# Fitting a minibinder around Cys116 of a bacterial cysteine hydrolase

Cys116 is the only cysteine in this target, a cysteine hydrolase from Saccharibacillus, and it lies within the patch our binder covers. Around it sit Val15, Met16, His52, Met59 and Tyr115. To one side is an acidic stretch, Glu54, Glu55 and Glu56, and to another are Trp21 and Ile141.

Target sequence: MGHRQGLLIVDVQNVMFDEQWPVYEGEEVVDRISGLLEQARAAEAPIVFIRHTEEEGPMVEGTEGWQIHEKLTPRPGETILQKTVPDSFHDTGLQSRLQELDVDRLVIVGMQTDYCINATTRRAAELGYRPILASDGHTTIDTDDETAPAIIERHNRELVEADVELRPASEIAF

The binder is a 64-residue helical minibinder. Its helix 1 carries lysines facing the acidic stretch. Its helix 2 covers most of the rest, with Met40 reaching Cys116.

Starting binder: MSEEERKELKKEITELLEELKKVDPELSRKFKREFVVANMAGEDADEMYEKLIDKIKKALEEQQ

Predicted starting complex, target first:
Amino acid sequence: MGHRQGLLIVDVQNVMFDEQWPVYEGEEVVDRISGLLEQARAAEAPIVFIRHTEEEGPMVEGTEGWQIHEKLTPRPGETILQKTVPDSFHDTGLQSRLQELDVDRLVIVGMQTDYCINATTRRAAELGYRPILASDGHTTIDTDDETAPAIIERHNRELVEADVELRPASEIAF
Amino acid sequence: MSEEERKELKKEITELLEELKKVDPELSRKFKREFVVANMAGEDADEMYEKLIDKIKKALEEQQ
Repeated sequence: MGHRQGLLIVDVQNVMFDEQWPVYEGEEVVDRISGLLEQARAAEAPIVFIRHTEEEGPMVEGTEGWQIHEKLTPRPGETILQKTVPDSFHDTGLQSRLQELDVDRLVIVGMQTDYCINATTRRAAELGYRPILASDGHTTIDTDDETAPAIIERHNRELVEADVELRPASEIAF
Repeated sequence: MSEEERKELKKEITELLEELKKVDPELSRKFKREFVVANMAGEDADEMYEKLIDKIKKALEEQQ
């Protein structure tokens, strides 16, 4: 079993920040994630970026929309893994990489709350990584039936029942 | 749906969005947002792609 707490940043990519149709409070969430990233870097904690990548669509490799948000630019040597499905562990090498980094506890941030965050956080708990979800470090957009704030609150509540620890970003330390 | 068929649907959506952008850029951006969501929906995505194609085609026809 590993000994370290890592930071997993999921899908914080430019396509989510369209001027007209941005994720809910997207820049505020990015600022909180940036703070955690700076903290993790200062502590030399493990950091992994997940980038959703497609062969066709708005997140094709190399496009502007596919790029990670500029405030979260990965440094040389930091791990970037690509995924094609909601679950960040599925066929990405994430579990192997976390084992190499001696990680047994994951702080998870990113988007979208109801898709990739939900799938990845539940999977992390099932795999024994004792995830901490930053309660204000993930976001999404409205659906036809629910506002983004309601979706975020509901997932925060439901994930606690799935053995996910919930903490505000300001209360997470590396 | 096969992975090849899904890829062709996504390609069609991309092309339709570029056509719509020429005549209604705001609506094209709205449908692009739905495309992003569909790509993240996992097993539910195929139906969302098909519905999105229909929406974009209707919007383009209304420009006639």

Everything here, structures and binding effects alike, comes from computation; nothing was measured. Each trial alters the best design so far, and its swaps are carried forward only if the result is predicted to bind better.

## Trial 1: Glu26, Lys32 and Val37

Three swaps fall on helix 2: p.Glu26Gln, p.Lys32Arg and p.Val37Leu. Glu26 sits at the fringe of the target's Gln20 and Trp21, Lys32 at the fringe of Val15 and Pro58, and Val37 packs against Tyr115 and Ile141.

Consider the three together, which are predicted to worsen binding; none is kept. Leu37 still meets Ile141 but loses Tyr115. The bulkier side chain may fit less well there, though the trial can't separate the swaps.

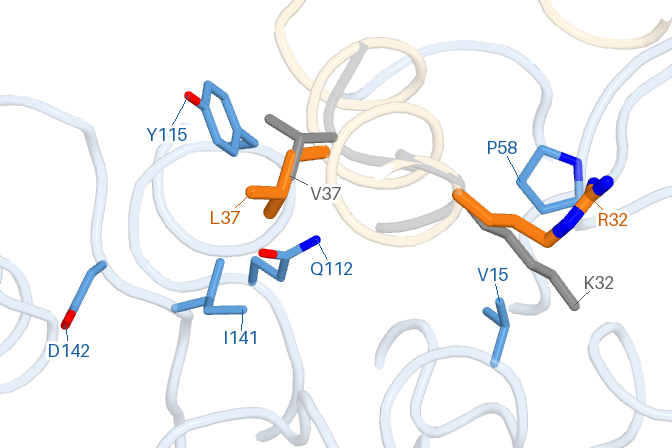
p.Val37Leu and p.Lys32Arg near target residues Val15, Pro58, Tyr115 and Ile141, with old side chains gray, new ones orange and the target's residues blue. Only one of the repeated predictions is pictured each time, with dashes for its possible hydrogen bonds; the text goes by what most predictions agree on, which may be fewer bonds.

## Trial 2: Lys7 and Arg33

The swaps are p.Lys7Arg on helix 1 and p.Arg33Met on helix 2. Lys7 forms a salt bridge with the target's Glu55. Arg33 hydrogen-bonds to the backbone of Trp21 and packs on Trp21 and Ile141.

On this prediction, the pair would make binding stronger, and both swaps are carried forward. Arg7 keeps the salt bridge, while Met33 gives up the hydrogen bond and packs on Met16 and Trp21. A greasy side chain probably suits these greasy neighbors, but the credit is shared.

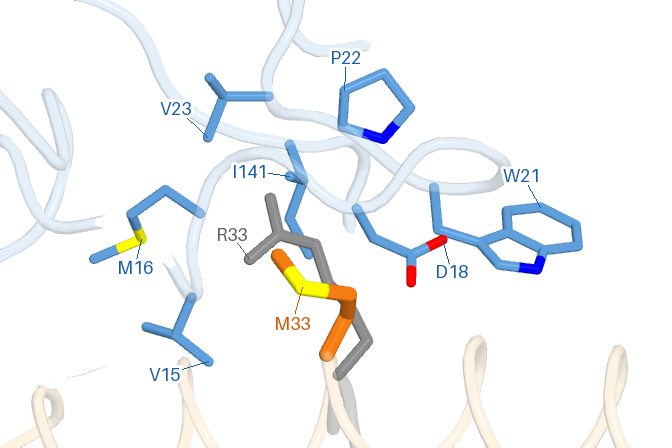
p.Arg33Met beside target residues Met16, Trp21, Val23 and Ile141.

## Trial 3: Val36

A single swap, p.Val36Ala, trims a helix 2 side chain that packs on the target's Val15, Met16 and Pro58.

Variant p.Val36Ala on the binder; predicted affinity increased relative to the best design so far, and alanine is carried forward. Yet Ala36 keeps only Val15. The contacts don't explain a gain that comes with less packing.

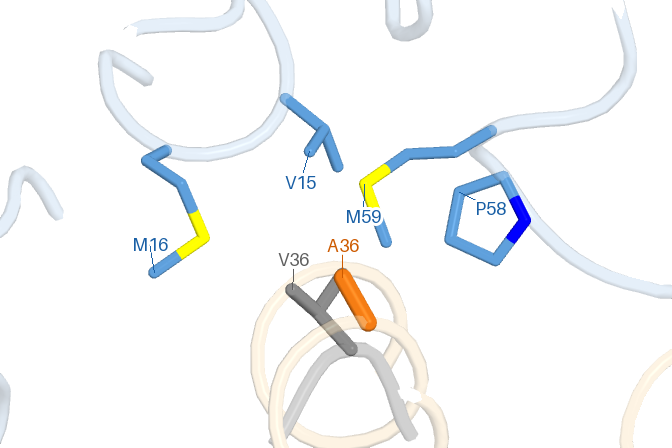
p.Val36Ala beside target residues Val15, Met16, Pro58 and Met59.

## Trial 4: Phe35, Ala36, Asn39 and Asp44

Four swaps come together: p.Phe35Ile, p.Ala36Lys and p.Asn39Val on helix 2, and p.Asp44Leu on helix 3. Phe35 packs on the target's Gly57 and Pro58, Ala36 on Val15, and Asp44 on Tyr115. Asn39 hydrogen-bonds to Glu54 and to the backbone of Glu56.

Binding of the target by this binder after the four swaps is predicted to deteriorate badly, and all are dropped. The model no longer places the binder reliably, so there are no new contacts to read. Val39 cannot make Asn39's side-chain hydrogen bonds, which may be part of the loss.

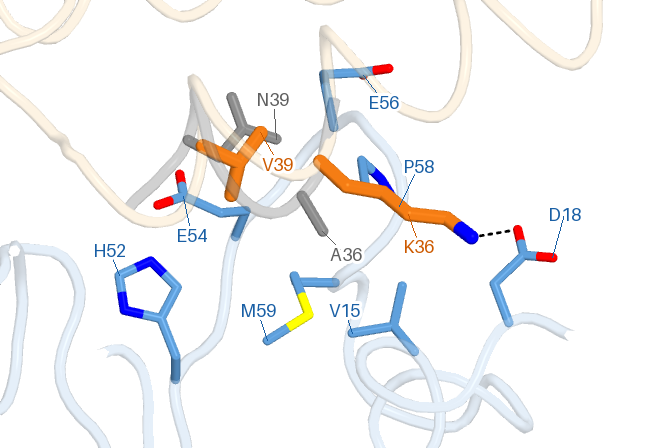
p.Asn39Val and p.Ala36Lys near target residues Val15, Glu54, Glu56 and Pro58.

## Trial 5: Glu26, Arg29 and Met40

The helix 2 swaps are p.Glu26Met, p.Arg29Asn and p.Met40Trp. Glu26 hydrogen-bonds to the target's Gln20, and Arg29 forms a salt bridge with Asp18. Met40 packs on Asp11, Met16, His52, Met59, Gln112 and Cys116.

Consider this trio, which is predicted to worsen binding by a wide margin; the design stays as it was. Trp40 keeps all of Met40's neighbors and adds Met111, so lost contact there is not the problem. Asn29, being uncharged, cannot replace the salt bridge to Asp18, a likely contributor.

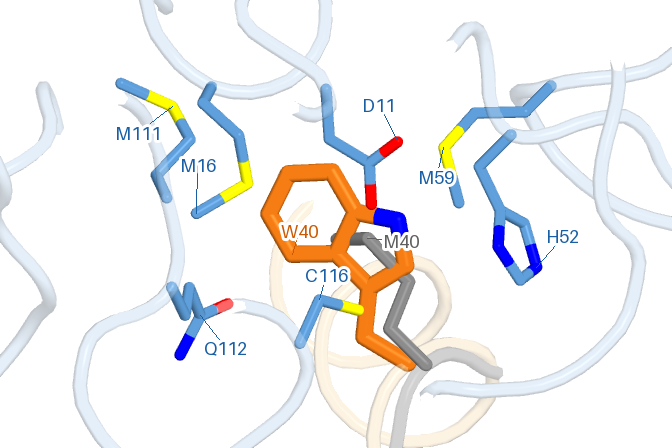
p.Met40Trp among target residues Asp11, Met16, His52, Met59, Met111 and Cys116.

## Trial 6: Glu26, Arg29 and Met33

Here helix 2 takes p.Glu26Asn, p.Arg29Tyr and p.Met33Arg. Glu26 and Arg29 hold the target's Gln20 and Asp18 as before. Met33 now packs on Met16, Trp21, Pro22, Val23 and Ile141.

On this prediction, the three swaps would make binding far weaker, and none is kept. Arg33 gains hydrogen bonds to Gln112 and the backbone of Trp21, but loses Pro22 and Val23. Tyr29 packs on Asp18 and Gln20 without a positive charge to pair with the aspartate, which may cost more than the new contacts return.

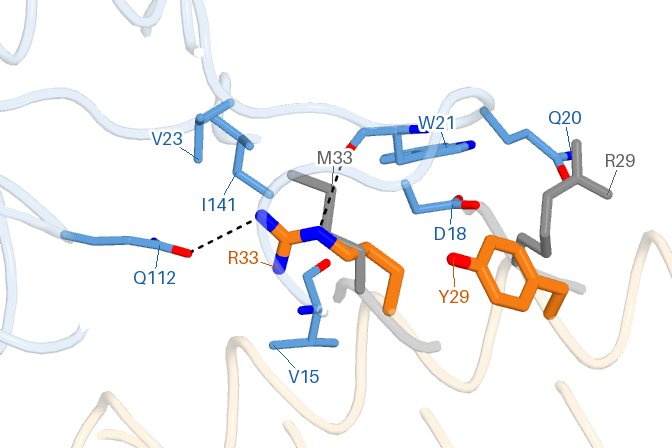
p.Met33Arg and p.Arg29Tyr near target residues Asp18, Gln20, Trp21, Gln112 and Ile141.

## Trial 7: Lys32, Met33, Ala36 and Ala41

Four helix 2 swaps arrive together: p.Lys32Arg, p.Met33Ser, p.Ala36Arg and p.Ala41Lys. Lys32 packs on the target's Pro58, Met33 on the group around Trp21 and Ile141, Ala36 on Val15, and Ala41 on Tyr115.

Variant with all four swaps on the binder; predicted affinity decreased sharply relative to the best design so far, which stands. Ser33 keeps only Trp21. Arg36 reaches Met16 and the backbone of Trp21, while Arg29's salt bridge with Asp18 disappears. Small, polar Ser33 probably leaves the greasy patch poorly filled.

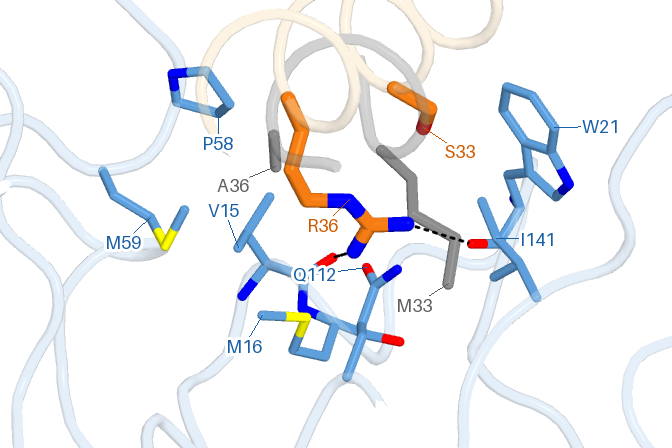
p.Ala36Arg and p.Met33Ser near target residues Val15, Met16, Trp21 and Ile141.

## Trial 8: Ala36, Asn39 and Met40

The swaps are p.Ala36Trp, p.Asn39Gln and p.Met40Gln, all on helix 2. Ala36 packs on the target's Val15, Asn39 hydrogen-bonds to Glu54 and the backbone of Glu56, and Met40 fills the site around Cys116.

Binding of the target by this binder after these swaps is predicted to deteriorate greatly, so they go no further. Trp36 gains Met16, Pro58, Met59 and Gln112, but Gln40 touches only Tyr115. Replacing greasy Met40 with a polar side chain likely hurts, though the other swaps may too.

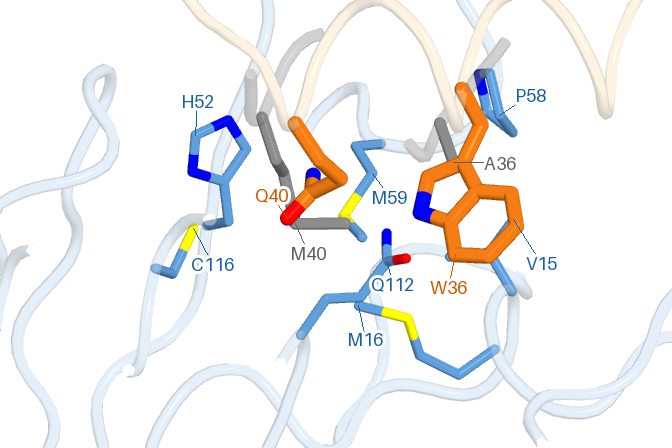
p.Met40Gln and p.Ala36Trp near target residues Val15, Met16, Met59, Gln112 and Cys116.

## Trial 9: Lys11, Glu34, Val37 and Lys51

This set spans three helices: p.Lys11Asn, p.Glu34Tyr, p.Val37Trp and p.Lys51Arg. Lys11 packs on the target's Glu56, and Val37 on Gln112 and Ile141. Lys51 lies at the edge of Asp144, and Glu34 has no lasting target contact.

Consider the four as a set, which is predicted to worsen binding severely; the previous design remains. No trustworthy bound arrangement emerges, so the new contacts are unknown. Trp37 is much larger than valine and may crowd this spot, but any of the four could be at fault.

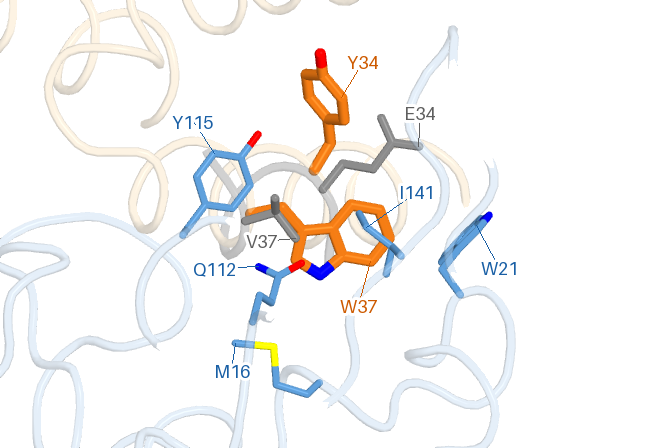
p.Val37Trp and p.Glu34Tyr near target residues Trp21, Gln112, Tyr115 and Ile141.

## Trial 10: Arg6, Val37 and Asn39

The swaps are p.Arg6Lys on helix 1, with p.Val37Ser and p.Asn39Asp on helix 2. Arg6 has no steady target contact. Val37 packs on the target's Gln112 and Ile141, and Asn39 hydrogen-bonds to Glu54 and the backbone of Glu56.

On this prediction, the trio would make binding stronger, and all three are carried forward. Ser37 hydrogen-bonds to Gln112, a sensible match of polar partners. Asp39 packs on Glu54 and Met59 despite sharing Glu54's negative charge. Elsewhere, Lys10 and Lys51 gain salt bridges with Glu54 and Asp144. Which swap matters most is unresolved.

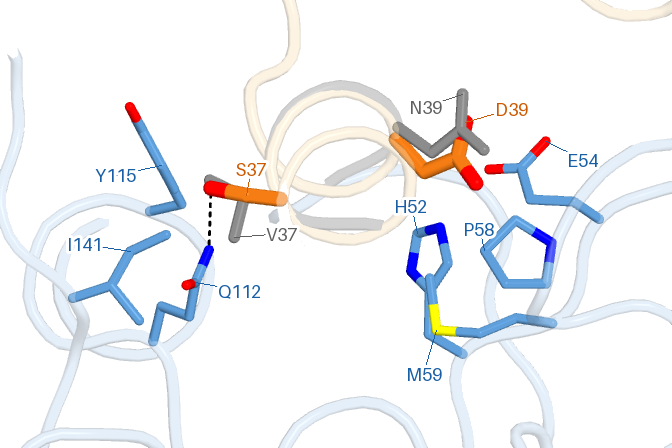
p.Asn39Asp and p.Val37Ser near target residues Glu54, Met59, Gln112 and Ile141.

## Trial 11: Lys30 and Phe35

Two helix 2 swaps are p.Lys30Tyr and p.Phe35Arg. Lys30 packs on the target's Trp21, and Phe35 on Gly57 and Pro58.

Variant with both swaps on the binder; predicted affinity decreased heavily relative to the best design so far, and neither is kept. The modelled complex is too uncertain to show what replaces the old contacts, so the cause stays open.

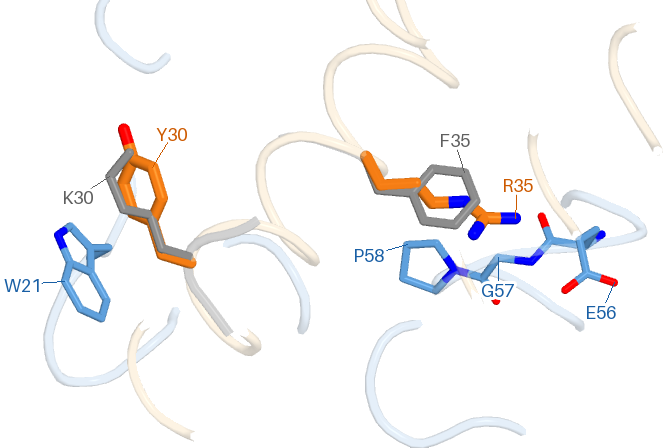
p.Phe35Arg and p.Lys30Tyr, laid onto the earlier design's pose, near target residues Trp21, Glu56, Gly57 and Pro58.

## Trial 12: Lys11, Glu26, Phe35 and Ala36

The four swaps are p.Lys11Glu on helix 1, and p.Glu26Gln, p.Phe35Tyr and p.Ala36Gly on helix 2. Lys11 packs on the target's Glu56, Glu26 on Trp21, Phe35 on Gly57 and Pro58, and Ala36 on Val15 and Met59.

Binding of the target by this binder after the four swaps is predicted to deteriorate strongly; all are set aside. Again the model settles on no dependable placement. Glycine tends to loosen helices, one possible factor among four.

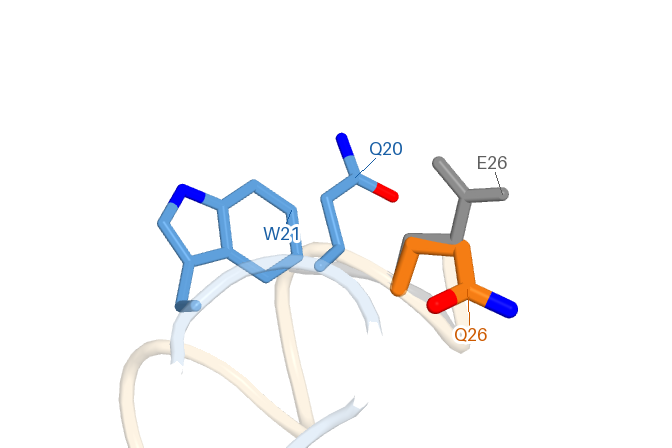
p.Glu26Gln, laid onto the earlier design's pose, near target residues Gln20 and Trp21.

## Trial 13: Glu3, Lys10, Lys32 and Ala36

Helix 1 takes p.Glu3Arg and p.Lys10Gln; helix 2 takes p.Lys32Val and p.Ala36Val. Glu3 has no steady target contact. Lys10 forms a salt bridge with the target's Glu54, Lys32 packs on Pro58, and Ala36 on Val15 and Met59.

Consider these four together, which are predicted to improve binding; all are carried forward, returning position 36 to valine. Arg3 forms a salt bridge with Glu55, and Lys6 picks up one with Glu54, where Gln10 now hydrogen-bonds. Val36 regains Met16 and Pro58. Positive charge facing glutamates is a plausible help, but no single swap earns the credit.

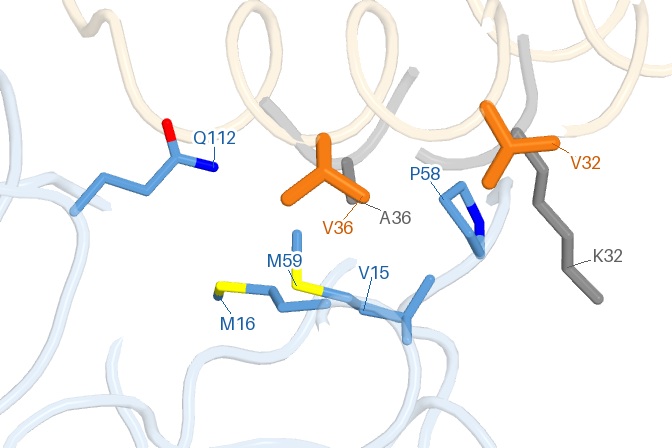
p.Ala36Val and p.Lys32Val near target residues Val15, Met16, Pro58 and Met59.

## Trial 14: Phe35

One swap, p.Phe35Arg, replaces the aromatic ring that packs on the target's Gly57 and Pro58.

On this prediction, p.Phe35Arg alone would make binding no different, so Phe35 stays. Arg35 still packs on Pro58 and hydrogen-bonds to the backbone of Glu56, while Val32 and Val36 lose Pro58. The new polar contact may offset the lost packing.

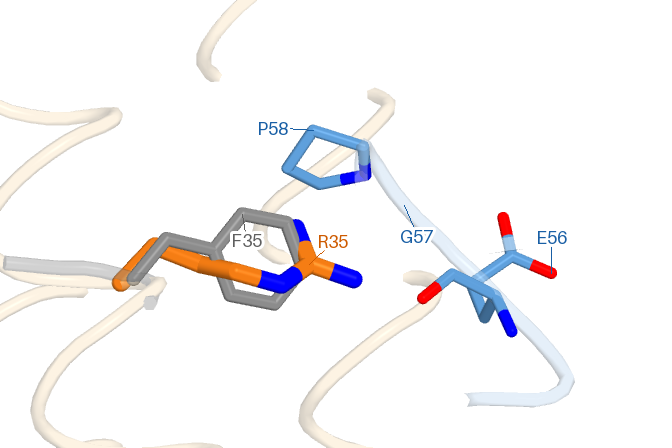
p.Phe35Arg near target residues Glu56, Gly57 and Pro58.

## Trial 15: Gln10 and Phe35

The swaps are p.Gln10Arg on helix 1 and p.Phe35Tyr on helix 2. Gln10 hydrogen-bonds to the target's Glu54 and packs on Glu56; Phe35 packs on Gly57 and Pro58.

Variant with both swaps on the binder; predicted affinity decreased relative to the best design so far, which is retained. Arg10 forms a salt bridge with Glu54, but Lys6 loses its own. Tyr35 adds a hydrogen bond to the backbone of Gly57. One charge pair may simply have replaced another.

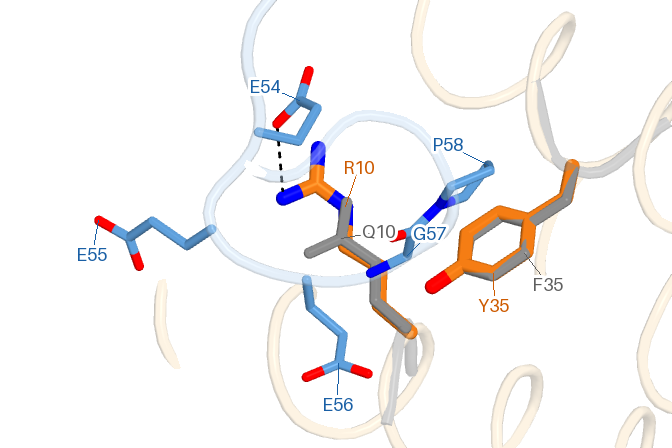
p.Gln10Arg and p.Phe35Tyr near target residues Glu54, Glu56, Gly57 and Pro58.

## Trial 16: Arg3, Met40 and Ala41

The swaps are p.Arg3His on helix 1, and p.Met40Ile and p.Ala41Trp on helix 2. Arg3 forms a salt bridge with the target's Glu55, Met40 fills the site around Cys116, and Ala41 packs on Tyr115.

Binding of the target by this binder after these swaps is predicted to deteriorate markedly, and none is kept. His3 has no steady contact, and Ile40 loses Asp11, Met16 and Gln112. Isoleucine's shorter reach is a likely factor, alongside the lost salt bridge.

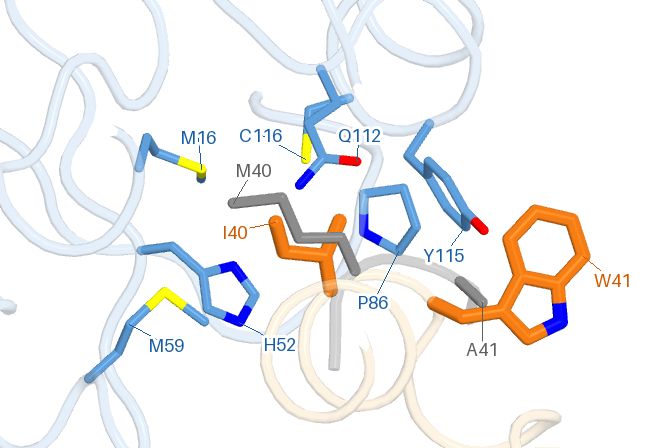
p.Met40Ile and p.Ala41Trp near target residues Met16, His52, Met59, Tyr115 and Cys116.

## Trial 17: Gln10, Glu26 and Val32

The swaps are p.Gln10Lys on helix 1, with p.Glu26Tyr and p.Val32Trp on helix 2. Gln10 hydrogen-bonds to the target's Glu54. Glu26 packs on Gln20, and its backbone hydrogen-bonds to Trp21. Val32 packs on Pro58.

Consider the three together, which are predicted to worsen binding; the design is unchanged. Lys10 gains a salt bridge with Glu54 as Lys6 loses one, Tyr26 adds packing on Trp21, and Trp32 adds Gly57. The contacts mostly grow, so they don't explain the loss.

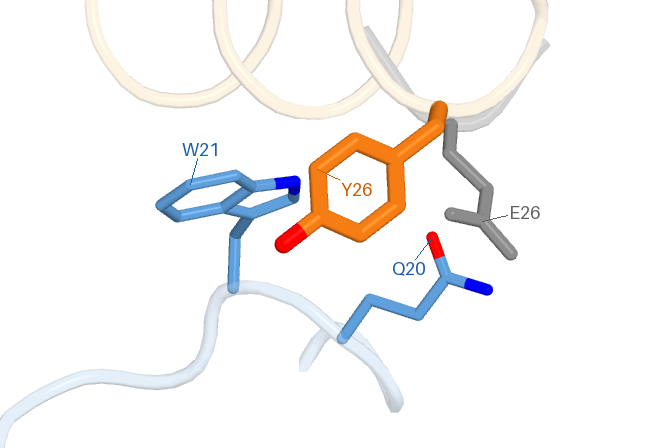
p.Glu26Tyr near target residues Gln20 and Trp21.

## Trial 18: Lys11 and Asp39

The swaps are p.Lys11Glu on helix 1 and p.Asp39Glu on helix 2. Lys11 packs on the target's Glu56; Asp39 packs on Glu54 and Met59.

On this prediction, the pair would make binding no different, and neither swap is adopted. Glu11 still packs on Glu56 despite the matching negative charge, and Glu39 keeps both of Asp39's neighbors. Similar packing may account for the similar result.

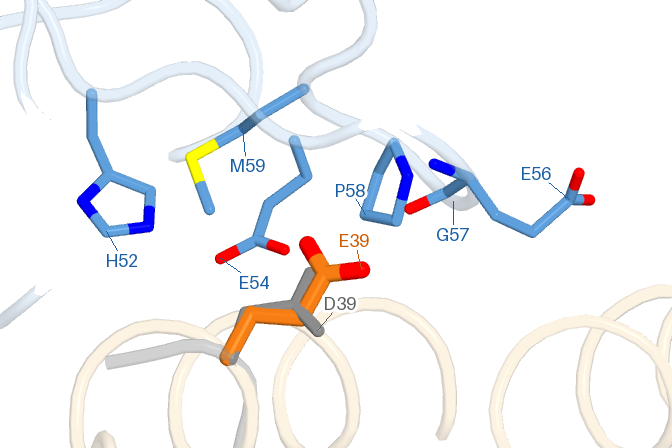
p.Asp39Glu near target residues Glu54, Glu56 and Met59.

## Trial 19: Arg3, Asp39 and Ala41

The swaps are p.Arg3Gln on helix 1, and p.Asp39Thr and p.Ala41Pro on helix 2. Arg3 forms a salt bridge with the target's Glu55, Asp39 packs on Glu54 and Met59, and Ala41 packs on Tyr115.

Variant with all three swaps on the binder; predicted affinity decreased drastically relative to the best design so far. Nothing is carried forward. Gln3 loses the salt bridge, Thr39 loses Met59, and neighboring Met40 lets go of Asp11, Met16 and Gln112. Proline commonly disrupts helices, which could explain Met40's losses.

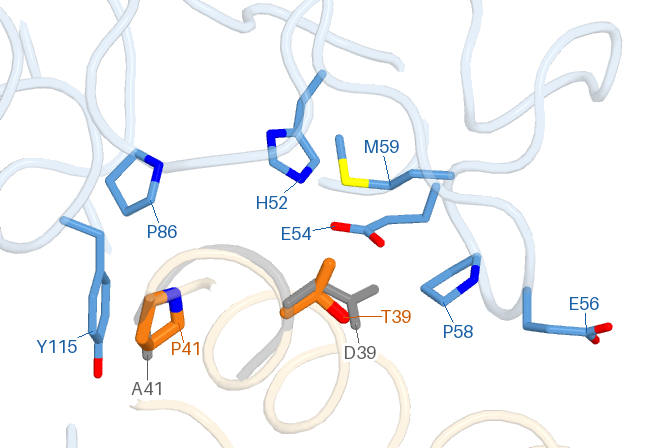
p.Asp39Thr and p.Ala41Pro near target residues Glu54, Met59, Pro86 and Tyr115.

## The best design

The overall best is the design reached in trial 13, predicted to bind far better than the starting one. It carries Arg3, Lys6, Arg7, Gln10, Val32, Met33, Ser37 and Asp39, with Val36 as at the start.

Final binder: MSREEKRELQKEITELLEELKKVDPELSRKFVMEFVSADMAGEDADEMYEKLIDKIKKALEEQQ

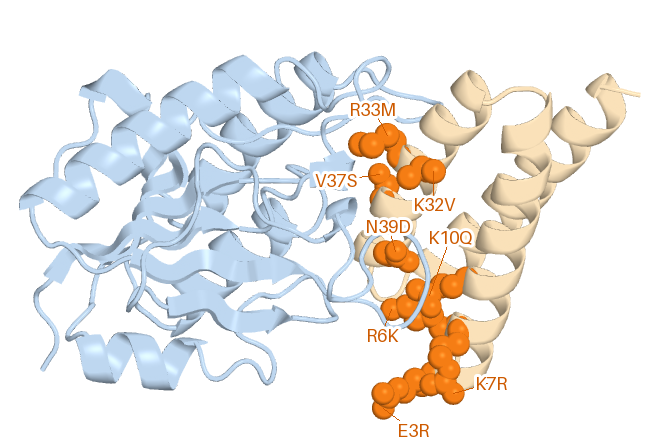
The whole final complex, target pale blue and binder pale orange, with side chains that differ from the start as orange spheres.

## What this target wants from a binder

The predictions favor a long, greasy, flexible side chain at position 40, beside Cys116. Methionine stays there after Trp, Gln and Ile each appear in much weaker predicted designs, always with other swaps. Position 33 also favors methionine against Trp21 and Ile141; Arg and Ser fare worse in company.

Next door, keep position 41 small: Lys, Trp and Pro all feature in large predicted losses. Position 37 seems to suit small, polar serine near Gln112 better than bulkier Leu or Trp. At 36, alanine and valine both appear in improved designs, whereas Gly, Lys, Arg and Trp do not.

Facing Glu54, Glu55 and Glu56, helix 1 does well with positive charge at positions 3, 6 and 7, but more isn't always better: Gln10 outlasts both Arg and Lys. Arg29 looks worth keeping for Asp18. Position 39 accepts Asp or Glu beside Glu54, even though like charges should repel.

Position 35 is more forgiving than its contacts suggest, since arginine alone matches phenylalanine there. Avoid bulk beside Tyr115, polar replacements for the two methionines, and proline within helix 2. Most of these swaps were tried in groups, so treat each lesson as a lead to test singly.